Mutations in a minibinder against an MXAN-0049 immunity domain protein

The target is the Immunity MXAN-0049 protein domain-containing protein from Alteromonadales.

Target sequence: MAKFNKVYTVSVEPDEYLLLQETVFEQSVQLSEDDLLLFDGKEKGNDWRTLGVDWLMAPEDGALKKPDIAGLGSSVFCVSARTADLLSEGLKSACEFLPLNLNGEPWFALNILGAEEAIDEKLTQWNMRNGKVSRVRRFNRLVLDKQAIEHTGLFRVNRAGLFTFTTDAEGSLYDIVKQHHLTGLVFSEVDAV

Starting binder sequence: SYLEKIIKKFKKGDIDAGELIQLKESYEKMGFSGLPPELREELEKYYEKKVKKAIKKAEKEEQ

A model of the two together, with the target as the first chain:
């Protein structure tokens, strides 16, 4: 019996919602220097030190809203303490909740631990150039294999670049966001069989 | 710099052109907010030029 029906990419909407940044610009660069994704899927655990963050405010950003789930460096999703409480049971094996300090308020960065071998090799159409996958555009059509997805709540897919994925499984990011009307994210359906 | 890192990742094939553009735009929003409008526009033009040059070079190499 399938635990989910649909798979989605997950992204932020920076034209509507504020992003987060480190309180010291050099720390933001340091995080980028460690990895483009900020995290490489390895547990940080005892090595993580609470990171100070603040809302990224340009003068013209006065109309943008503070979301329940915010982007940090566009590749990391961060959640309020309330949102973390809602997600913790469903995502406990899918990611670490790494403490942030947003002006004295506890927030958490999601360190995604799951990288699935979920590309359906028969149905996926790779964009091949000269016998190699194109660096310009990797896929003509990405299709995922539902049976290969173990971490249904929140995951990355090996060889699918920087995309972050979720499913409509009970307790997933998608499920909790929709159930509680949490703001900040955009979900786009992905072909899956 | 961050720009040099994302271009290097693109050249290696770790990210594609769409991802490179997305990372550039995100970094501009994160790193350029609070700058005077004239300086921000100049930096955005510079970043756009560097990214487009890298993508165009990759397109030529693949043809």
């Amino acid at each position: 019996m399938a635990k989910f029906n649909k798979v989605y990419t997950v992204s932020v909407e920076p034209d509507e919602y504020l992003l987060l940044q480190e309180t010291v610009f050099e720390q933001s660069v340091q995080l980028s220097e460690d990895d483009l994704l900020l995290f490489d899927g390895k547990e940080k655990g005892n090595d993580w030190r609470t990171l100070g963050v603040d809302w990224l405010m340009a003068p013209e950003d006065g109309a943008l809203k503070k979301p329940d789930i915010a982007g940090l460096g566009s590749s990391v999703f961060c959640v309020s303490a309330r949102t973390a409480d809602l997600l913790s049971e469903g995502l406990k094996s899918a990611c670490e909740f790494l403490p942030l300090n947003l002006n004295g308020e506890p927030w958490f960065a999601l360190n995604i631990l799951g990288a699935e071998e979920a590309i359906d090799e028969k149905l996926t159409q790779w964009n091949m150039r000269n016998g190699k996958v194109s660096r310009v555009r990797r896929f003509n059509r990405l299709v995922l294999d539902k049976q290969a997805i173990e971490h249904t709540g929140l995951f990355r897919v090996n060889r699918a670049g920087l995309f972050t994925f979720t499913t409509d499984a009970e307790g997933s990011l998608y499920d909790i966001v929709k159930q509680h009307h949490l703001t900040g994210l955009v979900f786009s359906e992905v072909d899956a069989v | 710099s961050y720009l040099e890192k994302i271009i290097k990742k693109f050249k290696k094939g770790d990210i594609d052109a769409g991802e490179l553009i997305q990372l550039k735009e995100s970094y501009e929003k994160m790193g350029f907010s609070g700058l005077p409008p004239e300086l921000r526009e100049e930096l955005e033009k510079y970043y756009e030029k560097k990214v487009k040059k890298a993508i165009k070079k990759a397109e030529k190499e693949e043809q």

All structures and binding outcomes here are computed predictions, and none has been measured.

1. Q: What does Ser33→Arg do in a loop of the starting binder, our initial reference? A: Predicted affinity is essentially unchanged, so serine stays. Arginine keeps the contact with target Leu56, reaches Met57 and Ala58, and hydrogen-bonds to the Met57 backbone, without evident benefit.

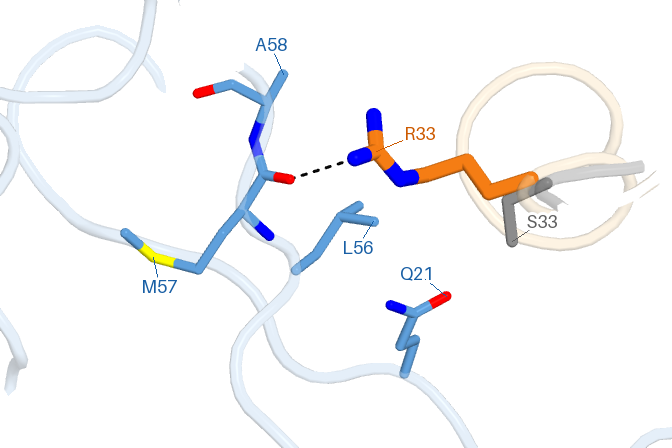
Ser33→Arg with target Leu56, Met57 and Ala58 in blue, the old side chain gray and the new orange, with the old binder overlaid on the new pose. The close-ups each come from a single predicted structure, whose polar contacts are dashed; the text counts only contacts that most of the models share.

2. Q: How does Glu61→Asp fare in helix 3? A: It is predicted to be tolerated, with no gain, and is not kept. The shorter acid preserves the salt bridge to target Arg135, which may be why little changes, and adds a backbone hydrogen bond to target Asn130.

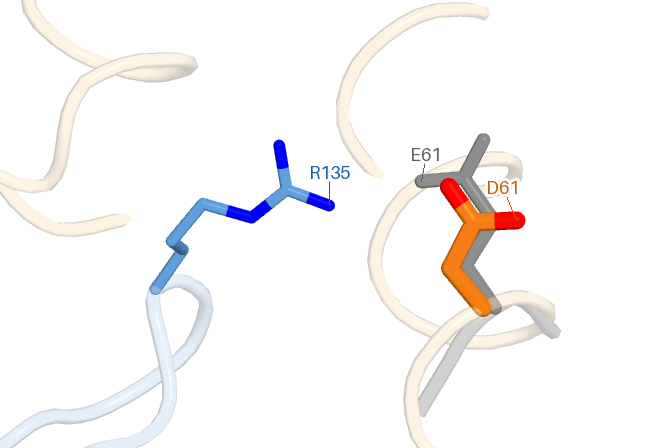
Glu61→Asp beside target Arg135.

3. Q: What follows from Glu19→His in helix 2? A: The mutant is predicted to bind worse and is dropped. Glutamate forms a salt bridge with target Arg138, touches Gly161 and hydrogen-bonds to the Leu162 backbone. Histidine cannot be placed reliably, so blaming the lost charge is an inference.

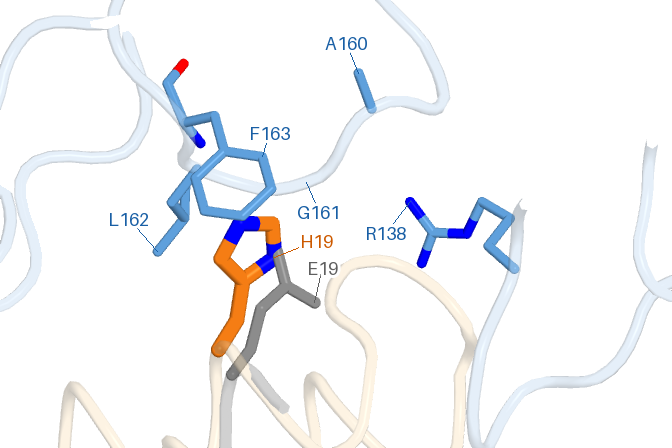
Glu19→His with target Arg138, Gly161 and Leu162.

4. Q: What does Gly31→Arg do in helix 2? A: Predicted affinity increases greatly, and this mutant becomes the reference. Glycine only grazes target Phe25. Arginine rests against that ring, forms a salt bridge with target Glu22 and hydrogen-bonds to the Asp35 backbone. Its reach and positive charge probably suit this acidic patch, although contacts also rearrange around binder positions 14 to 16 and 29.

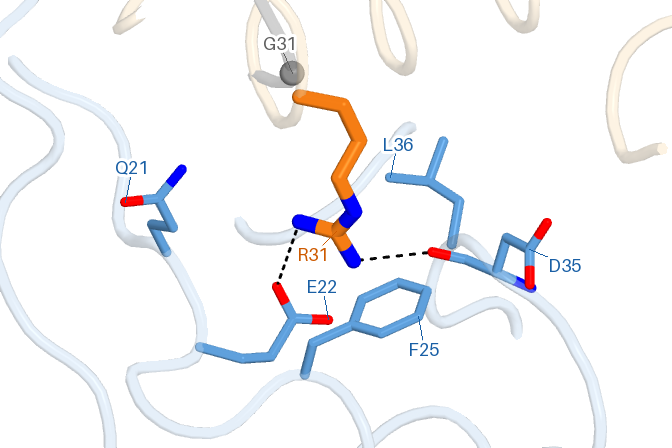
Gly31→Arg with target Glu22, Phe25 and Asp35.

5. Q: What happens with Glu19→Asp in helix 2? A: Predicted binding stays about level, and glutamate remains. Aspartate loses the contact with target Gly161 but keeps the Arg138 salt bridge and the hydrogen bond to the Leu162 backbone, which appear sufficient in this reference.

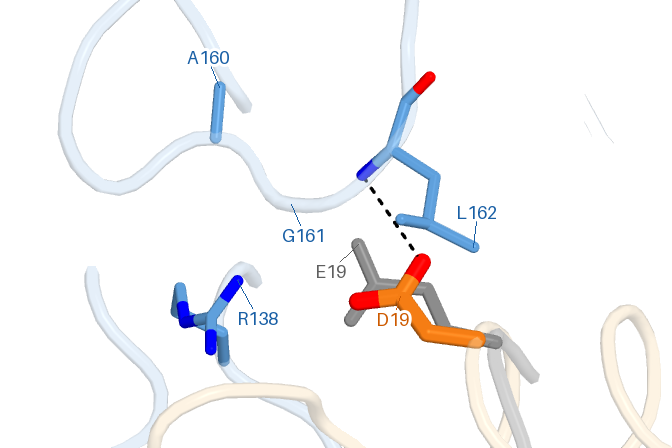
Glu19→Asp with target Arg138, Gly161 and Leu162.

6. Q: How does the charge reversal Lys29→Glu in helix 2 fare? A: The mutant is predicted to bind more tightly and becomes the reference. Lysine pairs with target Glu60 and Asp61 and touches Leu19 and Leu56. With glutamate the binder shifts, and the new residue lies against target Leu19 and Gly73, hydrogen-bonding to both the backbone and side chain of Ser74. These bonds, with new helix 1 contacts to target Asp35, Leu37 and Leu38, may outweigh the lost salt bridges.

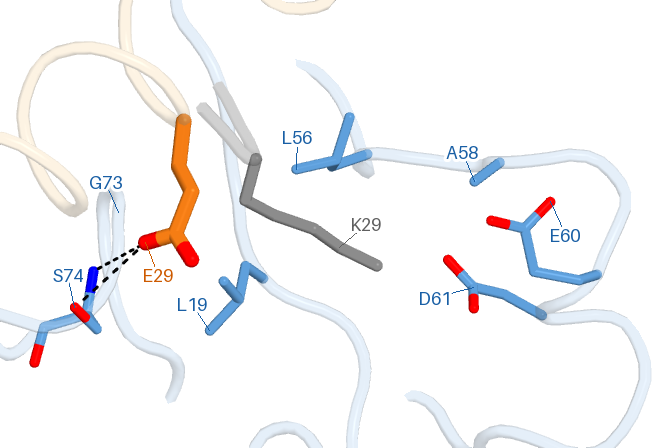
Lys29→Glu with target Leu19, Glu60, Asp61, Gly73 and Ser74.

7. Q: And the reversal Glu62→Lys in helix 3? A: It is predicted to destabilize the complex severely and is rejected. Glutamate sits against target Arg129 and Ser134 and hydrogen-bonds to Ser134 and the Arg135 backbone. Lysine keeps a backbone bond to target Asn130 and touches Arg135, but loses those other interactions and probably suffers repulsion from the arginines.

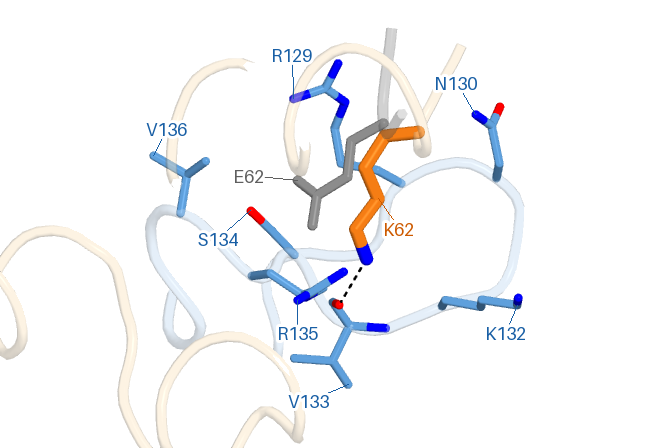
Glu62→Lys with target Arg129, Asn130, Ser134 and Arg135.

8. Q: What does Arg31→Glu do in helix 2? A: Predicted affinity decreases sharply, so arginine stays. In the reference it pairs with target Glu22, hydrogen-bonds to the Gln30 backbone and touches Leu37. Glutamate finds no lasting partner, and binder Lys5 loses its salt bridge to target Asp35. This supports a preference for positive charge here.

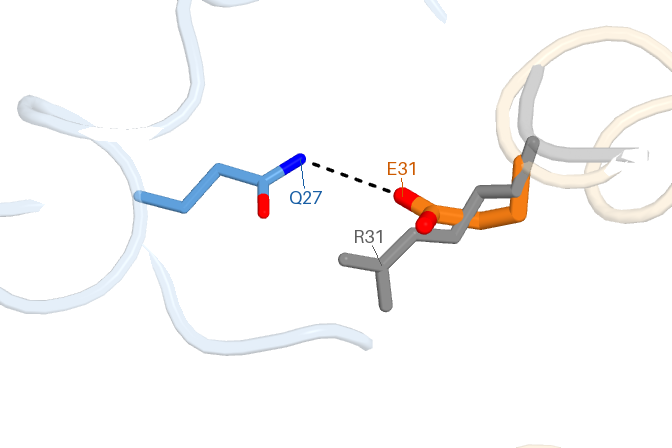
Arg31→Glu near target Gln27, with the old binder overlaid on the new pose.

9. Q: How does Glu19→Trp in helix 2 compare? A: It is predicted to be very damaging and is discarded. Tryptophan lies against target Gly161 and Leu162 and hydrogen-bonds to the Gly161 backbone. A large ring apparently cannot make up for losing the salt bridge to target Arg138 and the bond to the Leu162 backbone.

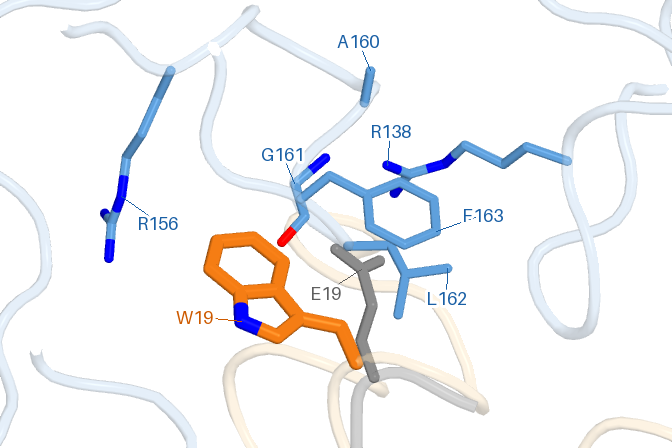
Glu19→Trp with target Arg138, Gly161, Leu162 and Phe163.

10. Q: What does Glu19→Asp do now that the binder carries Glu29? A: This mutant is predicted to bind far more weakly and is dropped. Aspartate still pairs with target Arg138, but loses the Leu162 backbone bond and the contacts with Gly161 and Phe163. Binder Lys5 and Lys9 also lose contacts. The same mutation was neutral earlier, so the shifted pose may require glutamate's extra length.

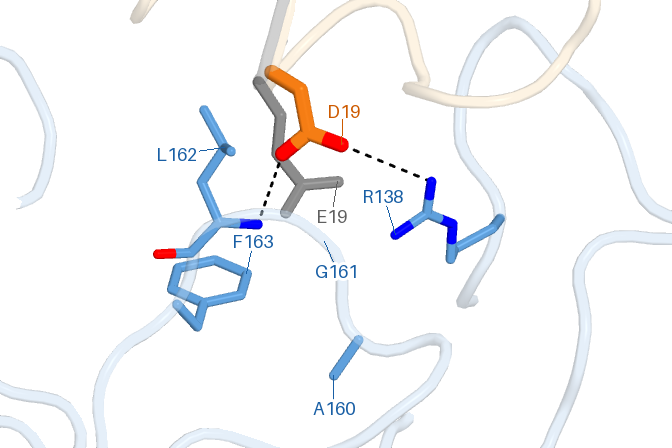
Glu19→Asp with target Arg138, Gly161, Leu162 and Phe163.

11. Q: What comes of Ala58→Val in helix 3? A: Predicted affinity hardly moves, and alanine stays. Valine settles against target Arg135, which alanine only brushes. Binder Phe10 loses its own contact with that arginine and hydrogen bonds to target Arg138 are lost, perhaps cancelling any gain.

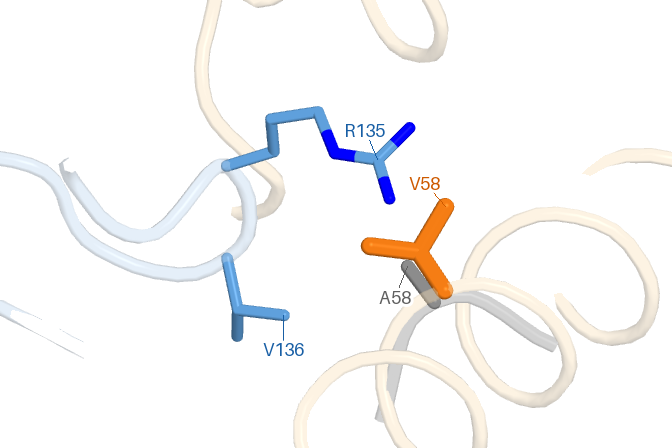
Ala58→Val beside target Arg135 and Val136.

12. Q: What does Asp14→Lys do in the loop after helix 1? A: The mutant is predicted to bind much worse and is set aside. The backbone hydrogen bond to target Arg138 gives way to a glancing contact, the pose shifts, and binder Tyr2 and Ile6 leave target Leu38. Since the lost bond uses the binder's backbone, the effect may be indirect, through repulsion between lysine and target Arg138.

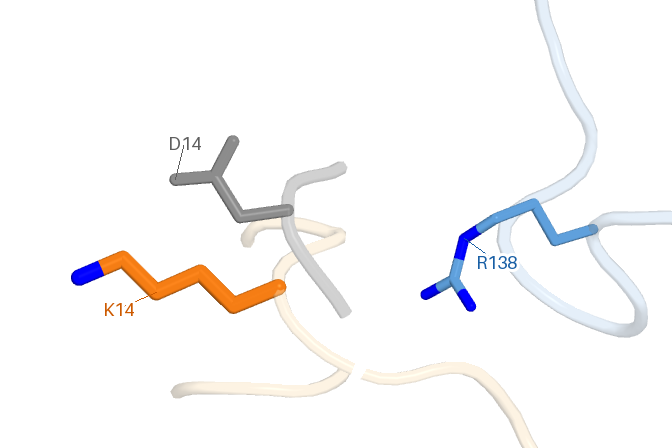
Asp14→Lys beside target Arg138.

13. Q: How does Ser26→Tyr fare in helix 2? A: It is predicted to destabilize the complex strongly, so serine stays. Serine fits against target Ser74 and Ser75, hydrogen-bonding to both backbones and the Ser75 side chain. Tyrosine instead reaches target Leu37 and Leu38, which binder Tyr2 vacates. The ring is probably too large for the small polar site.

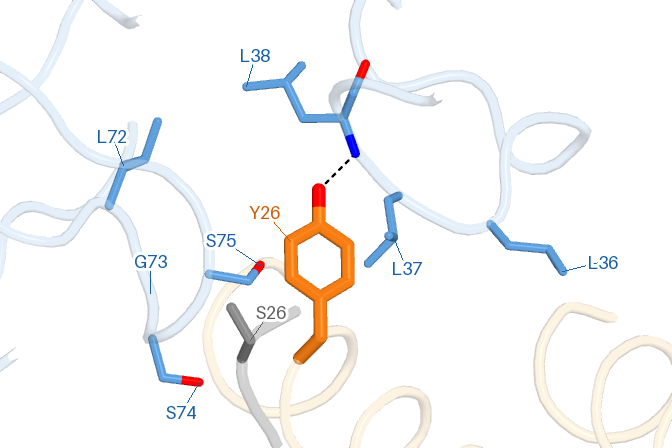
Ser26→Tyr with target Leu37, Leu38, Ser74 and Ser75.

14. Q: What happens with Glu62→Ala in helix 3? A: Predicted affinity decreases steeply, and glutamate is retained. Alanine makes no persistent contact, giving up the bonds to target Asn130, Ser134 and Arg135. Because a neutral residue also does badly, glutamate's own interactions seem to matter, beyond any repulsion of lysine.

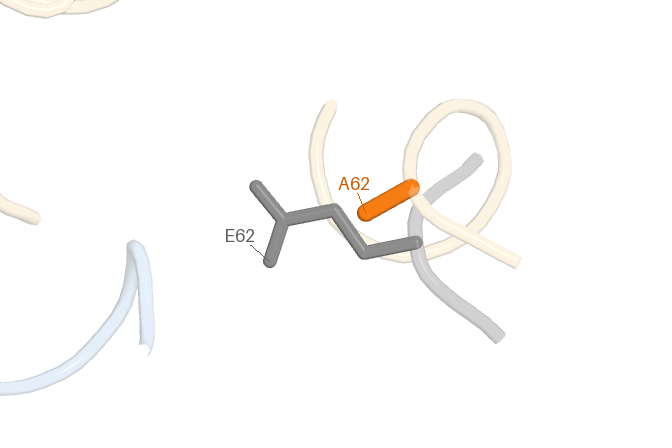
Glu62→Ala, with the old binder overlaid on the new pose and no target residue near enough to draw.

15. Q: What does Gln22→His do in helix 2? A: It is predicted to be advantageous and joins the reference. Glutamine scarcely reaches target Ser74, whereas histidine rests against it and hydrogen-bonds to its backbone. A firmer hold on this loop plausibly outweighs the lost contact between binder Leu23 and target Leu162.

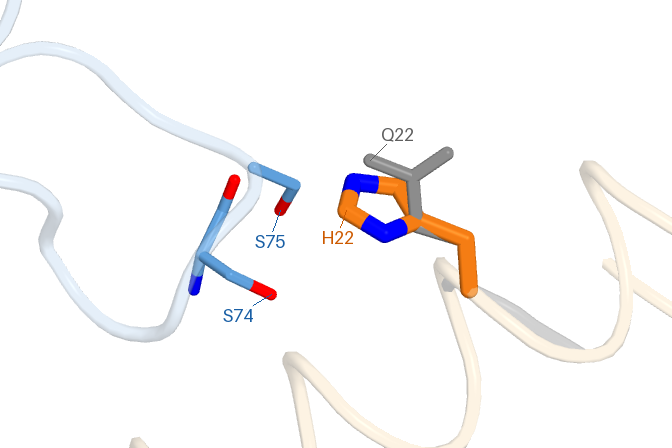
Gln22→His beside target Ser74 and Ser75.

16. Q: How does Gln63→Asn fare at the binder's C-terminus? A: The mutant is predicted to bind about equally well and is not adopted. Glutamine only skims target Asn130, and asparagine does likewise with Arg129 and Asn130, so there is probably little to gain or lose.

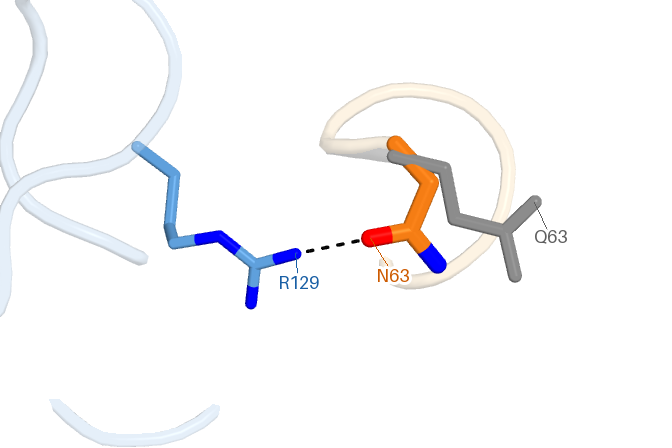
Gln63→Asn near target Arg129.

17. Q: What follows from Met30→Lys in helix 2? A: It is predicted to be highly damaging, so methionine stays. Methionine nestles among target Leu37, Leu72 and Val76, and its backbone bonds to that of target Glu22. Lysine trades these for a Glu22 salt bridge and a Leu36 contact as the pose shifts. The new charge pair seems a poor substitute for hydrophobic packing.

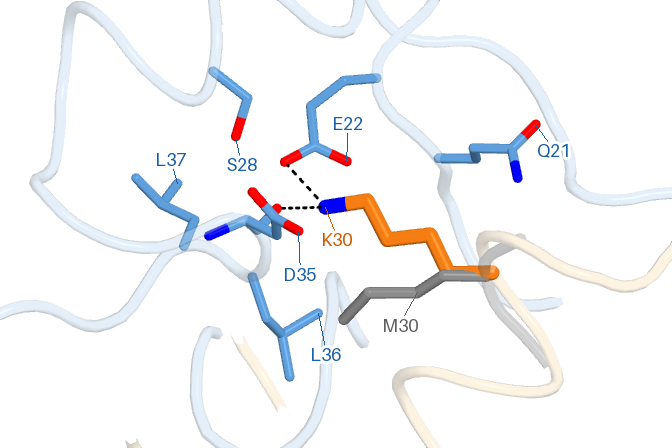
Met30→Lys with target Glu22, Leu36 and Leu37, with the old binder overlaid on the new pose.

The best design carries Gln22→His/Lys29→Glu/Gly31→Arg. It is predicted to bind far better than the starting binder, and its interface is modelled with confidence.

Final binder sequence: SYLEKIIKKFKKGDIDAGELIHLKESYEEMRFSGLPPELREELEKYYEKKVKKAIKKAEKEEQ

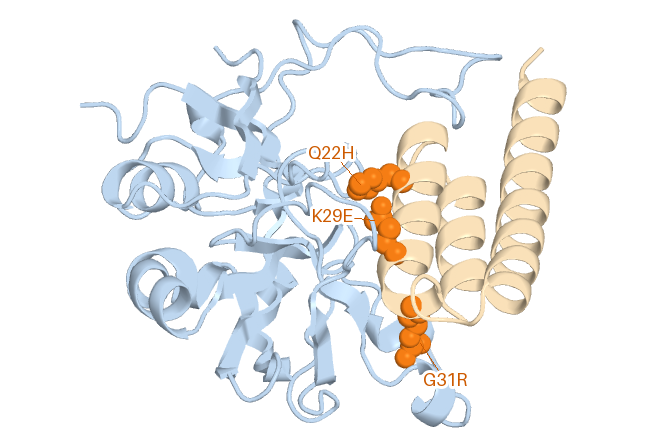
The final complex, with the target pale blue, the binder pale orange and the side chains changed by Gln22→His/Lys29→Glu/Gly31→Arg as orange spheres.

The predictions favor a binder whose helix 2 matches several distinct target surfaces. Arg31 supplies a long, positive side chain for target Glu22, while Met30 supplies a hydrophobic one for target Leu37, Leu72 and Val76. Binder His22, a small Ser26 and Glu29 hydrogen-bond to the target around Ser74 and Ser75.

Near the target's arginine-rich loop, the predictions favor acids: binder Asp14 and Glu19 by target Arg138, and binder Glu62 by target Ser134 and Arg135. Either acid serves at binder position 61, but position 19 needs glutamate's length once Glu29 is present.

The changes to avoid in the binder are lysine at 14, 30 or 62, an acid at 31, a bulky ring at 19 or 26, and trimming 62 to alanine. The mutations tried at 33, 58 and 63 make little difference, and an added contact alone does not ensure higher predicted affinity.